The target is a DUF7668 domain-containing protein from Alphaproteobacteria.

Target sequence: MLTTDVETTIRRIIVAVSMGDYRSAFAEVGQSRCSAEDLSRAISDYGRAFSAPPFDDWDVVAVGNEVGREWSVRAPLWSQSEGGRSDLELRLTVVEVDGATSIELDDILVA

Starting nanobody, numbered sequentially along the chain: EVQLVESGGGLVQAGGSLRLSCVASGITISNHLLAWYRQPPGNERDWVATIFGDMIYYADSVKGRFTVSRDNAKNTLYLQMNSLEPEDTATYYCWDDDLRIWGQGTLVTVSS

Structure prediction before any mutation:
């Protein structure tokens, strides 16, 4: 189960990527399998303008492993022109080791 | 008790300016993700702007006309609105994403 601090960090990553501020997004993660170019290309190819997510439910799904130390996270981007959730999403991994948490940005893709 | 209280709304003619304030009490908001939203009459709340540290983002409809800022010493979030248009008429709300709370809103009416 993800802590509130980790959820807040994930929400900050979503906002930064949505706004094309990849430098700020990378500052929030421990490592990334995606470059800024990868993110920019995926967003450009999707062809929609993104916005900050809605204030309430960002539809972030986190599934933990059996021992509760690793979570696979799916985080959709949001588009005001679509009136809601887009099909483009971030994939992240959260790992907790000895009370320390790290976030890895794994991918951006159409789900 | 933790609260956000907006102020600074009012009636202004098109082309005018207003500065909105959102004062937080009961907690320090300096490291929080904060946002302004607005709700035009009869419509849903729309995102206006977000600030977190040095990250500042605006909706396309307000970019270049609105500026968000923060005064940590006063625990206050601001929205400077310039070149106001009738379409900017709405109740403006501040939102603290870390706490998941709204202010009560302040009404801005822009007349032509």
């Amino acid at each position: 189960m993800l802590t509130t601090d980790v959820e807040t960090t994930i929400r900050r990553i979503i906002v930064a990527v949505s706004m094309g501020d990849y430098r700020s997004a990378f500052a929030e993660v421990g490592q990334s399998r995606c470059s800024a170019e990868d993110l920019s290309r995926a967003i450009s190819d999707y062809g929609r303008a993104f916005s900050a997510p809605p204030f309430d439910d960002w539809d972030v799904v986190a599934v933990g492993n059996e021992v509760g130390r690793e979570w696979s996270v799916r985080a959709p981007l949001w588009s005001q022109s679509e009136g809601g959730r887009s099909d483009l999403e971030l994939r992240l991994t959260v790992v907790e080791v000895d009370g320390a948490t790290s976030i890895e940005l794994d991918d951006i893709l159409v789900a | 008790e933790v609260q956000l209280v907006e102020s600074g709304g009012g009636l202004v003619q098109a082309g005018g300016s207003l500065r909105l304030s959102c004062v937080a009490s009961g907690i320090t908001i300096s490291n929080h993700l904060l946002a302004w939203y607005r709700q035009p009459p009869g419509n849903e709340r729309d995102w206006v702007a977000t600030i977190f540290g040095d990250m500042i983002y605006y909706a396309d409809s307000v970019k270049g006309r609105f500026t968000v800022s923060r005064d940590n010493a006063k625990n206050t979030l601001y929205l400077q609105m310039n070149s106001l248009e009738p379409e900017d008429t709405a109740t403006y709300y501040c939102w603290d994403d870390d706490l998941r709370i709204w202010g009560q809103g302040t009404l801005v009416t822009v007349s032509s």

All structures and binding effects described here are computed predictions, and none has been tested by experiment.

## Round 1: Position 33

Would the Leu33Pro variant be a stronger or a weaker candidate for binding the target? Weaker, the prediction suggests. In the starting design, our first reference, Leu33 of CDR1 rests against the target's Arg12. With proline, the nanobody has no reliable placement. Proline shortens the side chain and restricts the backbone, and either effect could be responsible.

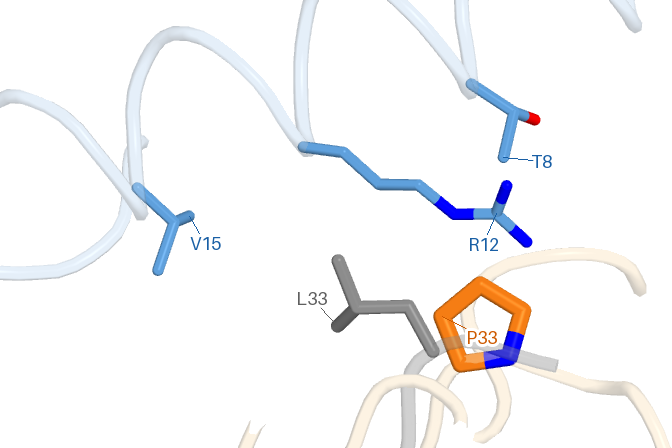
Leu33Pro near target Thr8, Arg12 and Val15, with the old side chain gray, the new one orange and the target's residues blue. The close-ups each come from a single predicted structure, whose polar contacts are dashed; the description keeps to bonds found in a majority of the models.

## Round 2: Position 97

What is Asp97Tyr likely to do to binding? Likely very little. In CDR3, Asp97 forms a salt bridge with the target's Arg11. Tyrosine trades that for a hydrogen bond to the backbone of target Pro53, while the binder's Asp98 gains contact with target Thr8. The salt bridge appears replaceable, but with no advantage the reference stays.

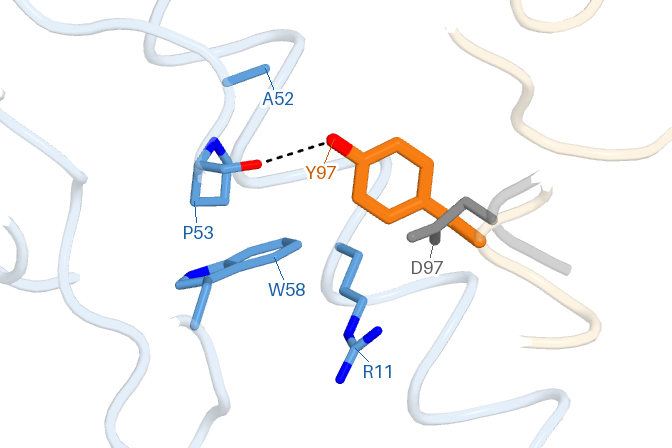
Asp97Tyr among target Arg11, Ala52, Pro53 and Trp58.

## Round 3: Position 97

Does Asp97Glu sacrifice predicted binding strength? Yes, it does. Glutamate keeps the charge that pairs with target Arg11, yet no convincing complex emerges. Since the larger tyrosine is tolerated, bulk alone is an unlikely cause. The extra carbon may put the charge in an awkward place.

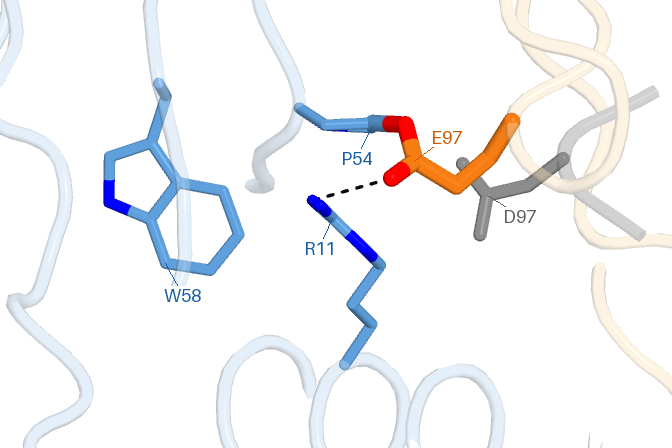
Asp97Glu beside target Arg11, Pro54 and Trp58.

## Round 4: Position 52

Is Phe52Glu predicted to make a stronger or a weaker candidate? Weaker, it seems. Phe52, in CDR2, lies against the target's Arg12, and with glutamate the binding mode becomes uncertain. An acid looks like a natural partner for arginine, but arginine also offers a hydrocarbon stem and a flat face, which a nonpolar neighbor may use better.

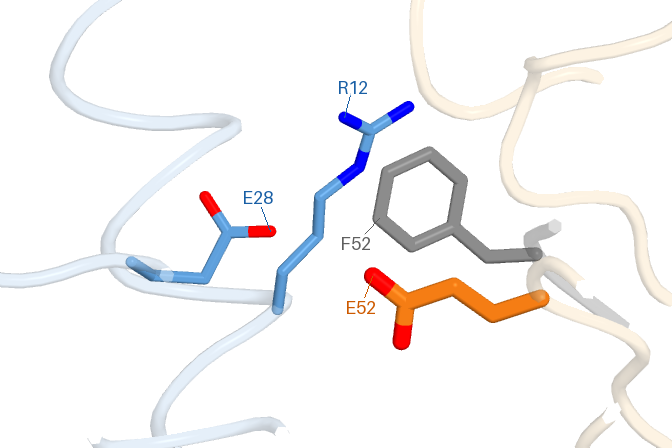
Phe52Glu with target Arg12 and Glu28.

## Round 5: Positions 31, 33 and 52

What are Asn31Val, Leu33Tyr and Phe52Met together likely to do to binding? Likely nothing much. In CDR1, Val31 loses the backbone hydrogen bond that Asn31 makes with target Arg12, while Tyr33 contacts that arginine as leucine does. Met52 touches both Arg12 and Ala16 of the target.

Elsewhere, the binder's Tyr37 no longer packs against target Phe55, nor its Met55 against target Ser24. Gains and losses may cancel, and the starting design remains the reference.

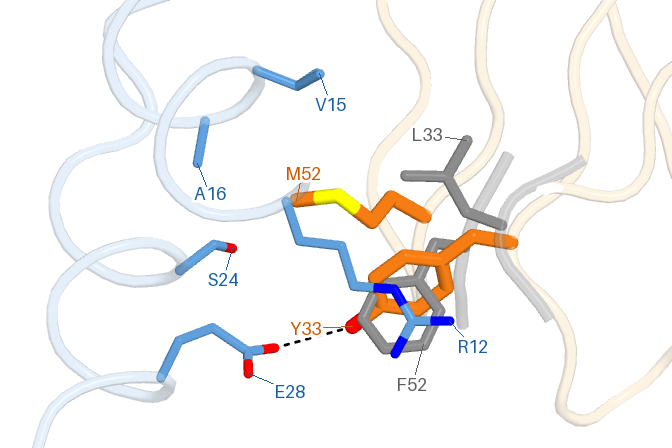
Phe52Met and Leu33Tyr near target Arg12, Val15, Ala16 and Ser24.

## Round 6: Positions 33, 57 and 98

Does combining Leu33Lys, Tyr57His and Asp98Glu sacrifice modeled binding strength? Yes, a great deal, and the variant has no dependable position on the target.

In the reference, Tyr57 of CDR2 covers target Val15, Met19 and Asp21 and hydrogen-bonds to that aspartate, a job the smaller histidine may not manage. Lysine puts a positive charge where Leu33 meets target Arg12, and glutamate lengthens Asp98, that arginine's salt-bridge partner. Any of these could contribute.

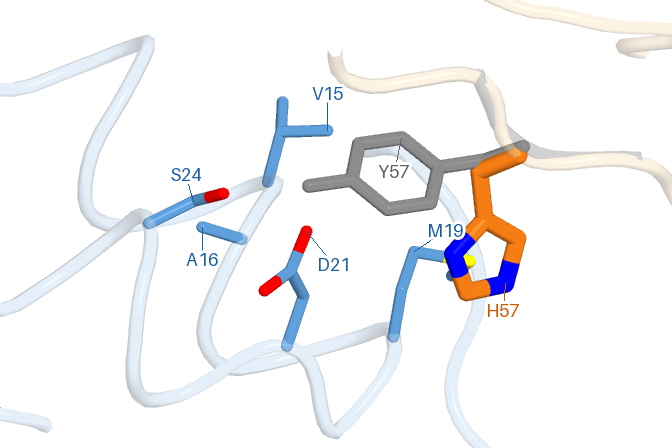
Tyr57His, with the variant laid onto the reference pose, near target Val15, Met19 and Asp21.

## Round 7: Position 97

Would Asp97Ser make a stronger or a weaker candidate? Stronger, according to the model, and it becomes the reference. Serine only grazes target Arg11, giving up the aspartate's salt bridge, and the binder's Asp98 loses its bridge to target Arg12. Meanwhile the binder's Phe52 gains packing against target Thr8, and its Met55 against target Arg12.

A small, neutral residue may let the nanobody settle more comfortably against this helix. Salt bridges by themselves are a poor guide here.

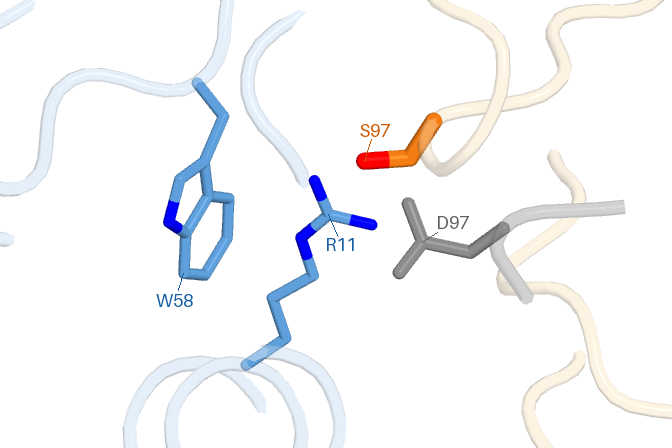
Asp97Ser next to target Arg11 and Trp58.

## Round 8: Position 52

What is Phe52Arg likely to do to binding? Likely diminish it sharply. The binder's Phe52 now lies across target Thr8, Arg11 and Arg12, and the arginine variant finds no credible fit. Repulsion between positive charges is plausible, but glutamate also fares poorly here, so the broader inference is that this site prefers an uncharged, nonpolar side chain.

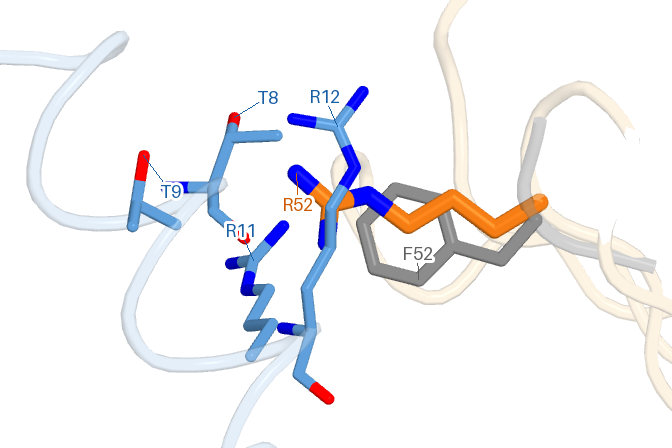
Phe52Arg, superimposed on the reference pose, near target Thr8, Arg11 and Arg12.

## Round 9: Position 98

Does Asp98Ala sacrifice predicted binding strength? No, it is roughly preserved. In the current reference, Asp98 of CDR3 pairs with target Arg11, whereas alanine makes no lasting contact. That salt bridge seems to add little, perhaps because pairing charges barely repays the cost of taking them out of water. The reference keeps its aspartate.

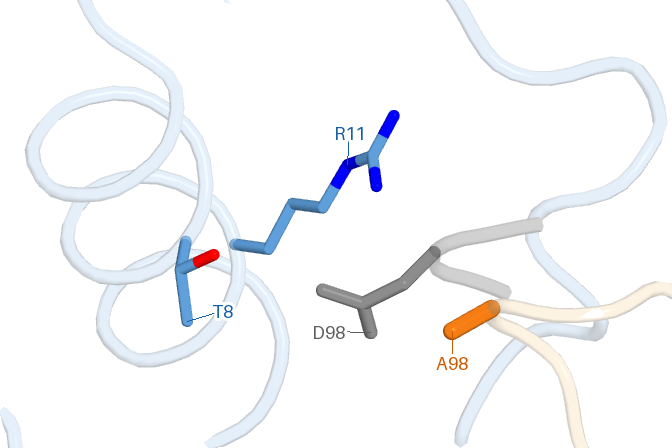
Asp98Ala near target Thr8 and Arg11.

## Round 10: Positions 55, 57 and 100

Would a variant with Met55Gln, Tyr57Trp and Arg100Trp be a stronger or a weaker candidate? Much weaker, by prediction, with no trustworthy arrangement of the complex.

Met55 in CDR2 packs against target Arg12, Val15 and Ser24, and glutamine is more polar. Tryptophan at 57 is bulkier than tyrosine and lacks its hydroxyl for bonding to target Asp21. Replacing Arg100 in CDR3 removes a positive charge near target Arg11, which sounds helpful, but its separate effect is hidden.

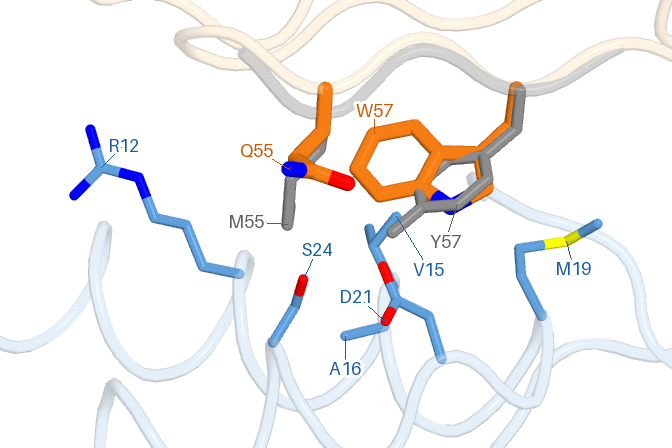
Tyr57Trp and Met55Gln, overlaid on the reference pose, near target Arg12, Val15, Met19, Asp21 and Ser24.

## Round 11: Positions 33, 97 and 98

What are Leu33Ile, Ser97Lys and Asp98Arg likely to do to binding? Likely reduce it greatly. The model cannot settle on how this variant docks. In the reference, Leu33 only brushes target Val15 and Pro53, while Ser97 skims target Arg11 and Asp98 pairs with it. Placing positive charges beside that arginine is a plausible cause, though the branched isoleucine could share the blame.

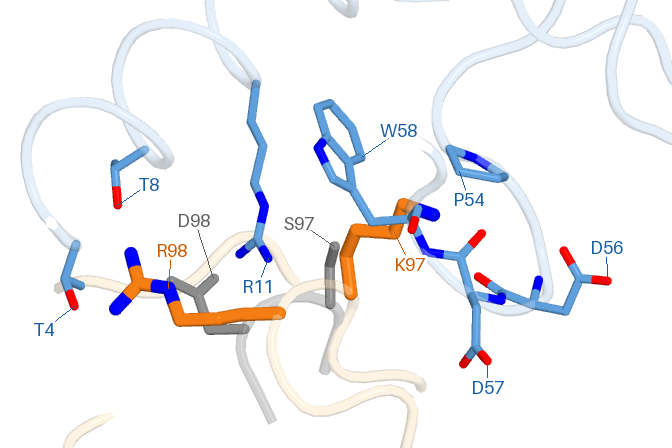
Ser97Lys and Asp98Arg, laid onto the reference pose, near target Thr8, Arg11, Pro54 and Asp56.

## Round 12: Positions 50, 52 and 55

Do Thr50Val, Phe52Glu and Met55His sacrifice computed binding strength? Yes, severely, leaving no well-defined complex. All lie in CDR2. Thr50 makes only glancing contact with target Ala52, but the binder's Phe52 and Met55 together cover the target's helical surface around Arg12. Making both more polar probably undermines that packing. Phe52Glu is unfavorable alone in round 4, while the shares of the others are unknown.

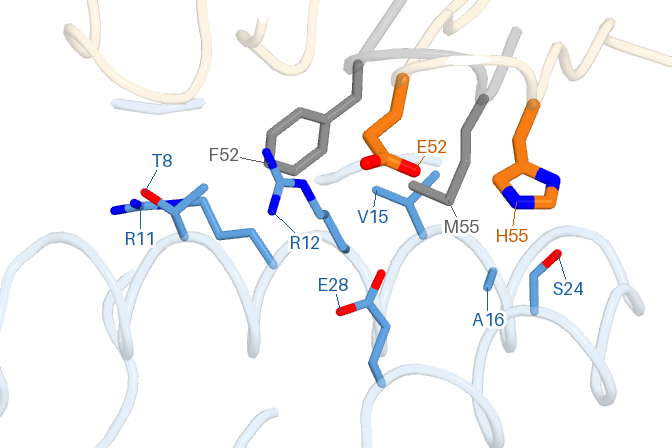
Phe52Glu and Met55His near target Thr8, Arg11, Arg12, Val15 and Ser24.

## Round 13: Position 33

Would Leu33Tyr on its own make a stronger or a weaker candidate? Stronger, the calculation suggests, and it is carried into the reference. Where leucine hardly reaches target Val15 and Pro53, tyrosine packs against target Val15 and Phe55 and hydrogen-bonds to the Pro53 backbone. The binder's Trp95 also gains a hydrogen bond to the backbone of target Pro54.

Tyrosine seems to span the gap between the target's helix and loop. The same substitution brings no net gain in round 5, where it has different companions and position 97 is still aspartate.

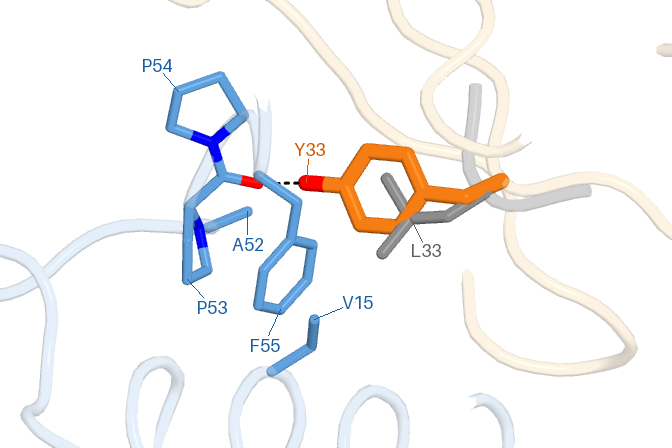
Leu33Tyr among target Val15, Pro53, Pro54 and Phe55.

## Round 14: Positions 32, 52 and 56

What are His32Asn, Phe52Leu and Ile56Thr likely to do to binding? Likely enhance it, and all three enter the reference. Leu52 keeps phenylalanine's packing against target Arg11, Arg12 and Val15, though it loses contact with target Thr8 and a backbone hydrogen bond to Arg12. Positions 32 in CDR1 and 56 in CDR2 have no steady contact with the target before or after.

The binder's Tyr33 gains packing with target Arg11, its Asp98 regains a salt bridge there, and its Thr50 packs against target Ala52, while its Trp95 leaves target Asp56. The fit appears to shift, but no single substitution can be credited.

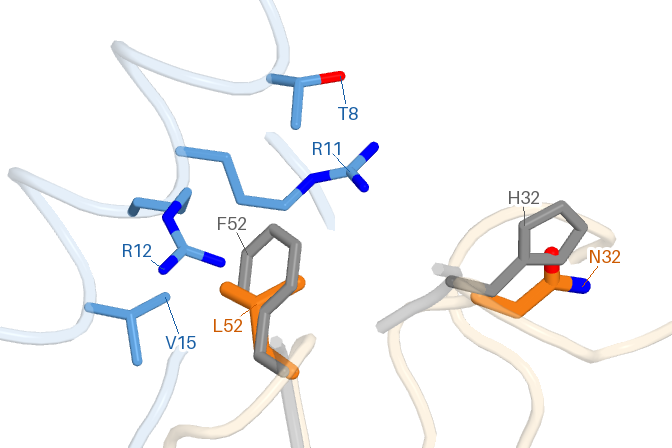
Phe52Leu and His32Asn with target Thr8, Arg11, Arg12 and Val15.

## Round 15: Position 50

Does Thr50Ile sacrifice predicted binding strength? Yes, a large amount. Both side chains pack against target Ala52, and the only contact lost is a backbone hydrogen bond between the binder's framework Arg45 and target Gln80. The contacts do not explain so large a drop. Isoleucine's extra bulk or the missing hydroxyl may disturb the fit.

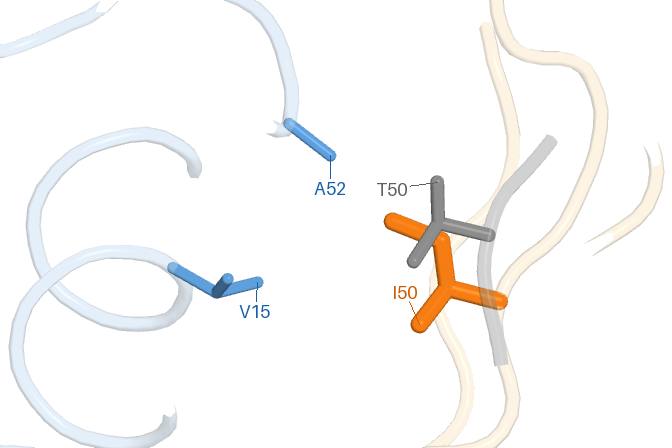
Thr50Ile beside target Val15 and Ala52.

## Round 16: Position 33

Would Tyr33Phe, which removes only a hydroxyl, make a stronger or a weaker candidate? Far weaker, the model indicates. The ring still packs against target Arg11 and Val15, and also touches target Phe55, but the hydrogen bond to the target's Pro53 backbone disappears.

The binder's Ser97 switches its hydrogen bond from the backbone of target Pro54 to target Arg11, and its Tyr37 gains contact with Pro54. Its Leu52 loses target Arg11, and its Arg45 loses target Gln80. The hydroxyl therefore seems to anchor the wider arrangement.

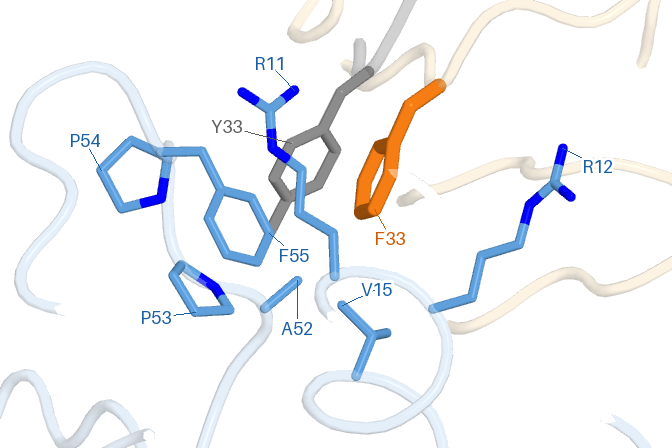
Tyr33Phe among target Arg11, Val15, Pro53 and Phe55.

## Round 17: Positions 33, 50 and 52

What are Tyr33Met, Thr50Asp and Leu52Tyr likely to do to binding? Likely weaken it greatly, and the docking becomes doubtful. Methionine cannot supply the hydroxyl that bonds to target Pro53, aspartate puts a charge against target Ala52, and tyrosine adds a larger, more polar group by target Arg11, Arg12 and Val15. The lost hydroxyl is a reasonable suspect after round 16, but need not act alone.

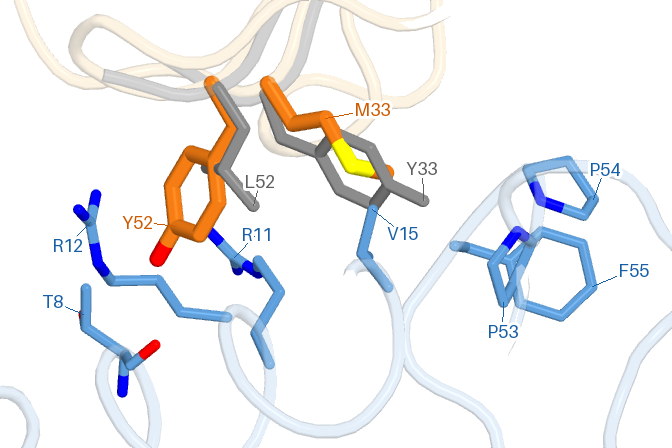
Tyr33Met and Leu52Tyr, placed on the reference pose, near target Arg11, Arg12, Val15 and Pro53.

## Round 18: Positions 33, 52 and 98

Do Tyr33Ser, Leu52Val and Asp98Glu sacrifice expected binding strength? Yes, heavily, and no persuasive binding mode remains. Serine has a hydroxyl but is probably too short to deliver it to target Pro53. Valine offers less reach toward the target's helix than leucine, and glutamate moves the charge that pairs with target Arg11. Their individual effects cannot be separated.

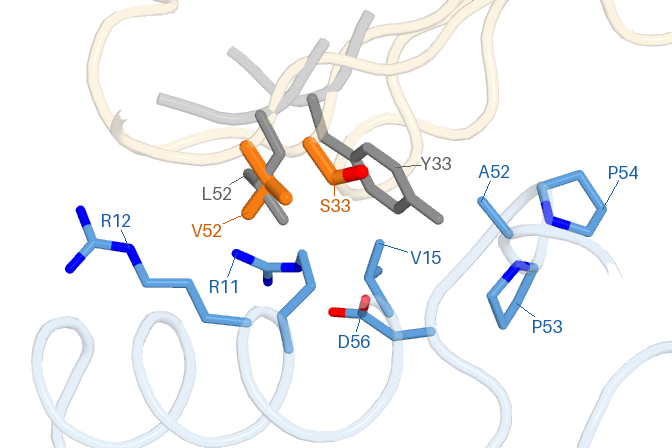
Tyr33Ser and Leu52Val near target Arg11, Arg12, Val15 and Pro53.

## The resulting design

The best design overall is the reference from round 14, carrying His32Asn, Leu33Tyr, Phe52Leu, Ile56Thr and Asp97Ser. It is predicted to be a far better binder than the starting nanobody, though confidence in its interface is only moderate.

Final sequence: EVQLVESGGGLVQAGGSLRLSCVASGITISNNYLAWYRQPPGNERDWVATILGDMTYYADSVKGRFTVSRDNAKNTLYLQMNSLEPEDTATYYCWDSDLRIWGQGTLVTVSS

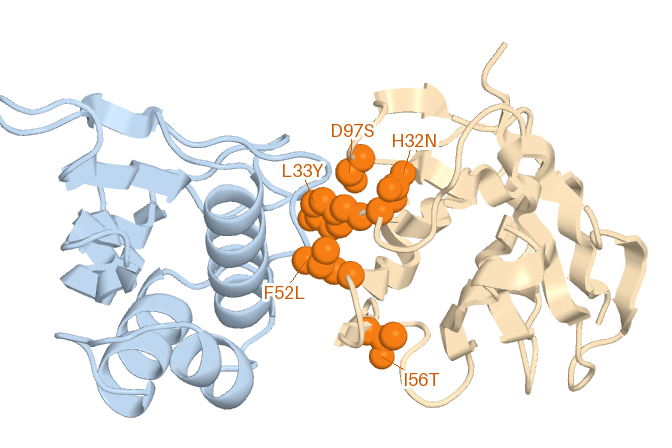
The whole final complex, with the target pale blue, the binder pale orange and the side chains that differ from the start as orange spheres.

The predictions favor a binder that covers the target's helical surface from Arg11 to Met19 while hydrogen-bonding to its loop backbone at Pro53 and Pro54. Tyrosine at binder position 33 does both and has the clearest support. Position 97 does best with a small, neutral serine, which joins the binder's Trp95 in bonding to target Pro54. Position 52 suits a nonpolar side chain such as leucine or phenylalanine, and position 50 favors threonine against target Ala52.

The modeled interface also keeps binder Met55 on target Arg12, Tyr57 on target Val15, Met19 and Asp21, and framework Trp47 on target Met19, Ser51 and Ala52, although none is tested alone. The binder's Asp54 and Asp98 pair with target Arg12 and Arg11 respectively, but Asp98 appears dispensable where it is tested.

The predictions argue against proline or a missing hydroxyl at binder position 33, either charge at 52, isoleucine at 50 and glutamate at 97. Less certainly, they discourage added positive charge near target Arg11. Even beside this target's arginines, they favor close packing and well-placed backbone hydrogen bonds over salt bridges.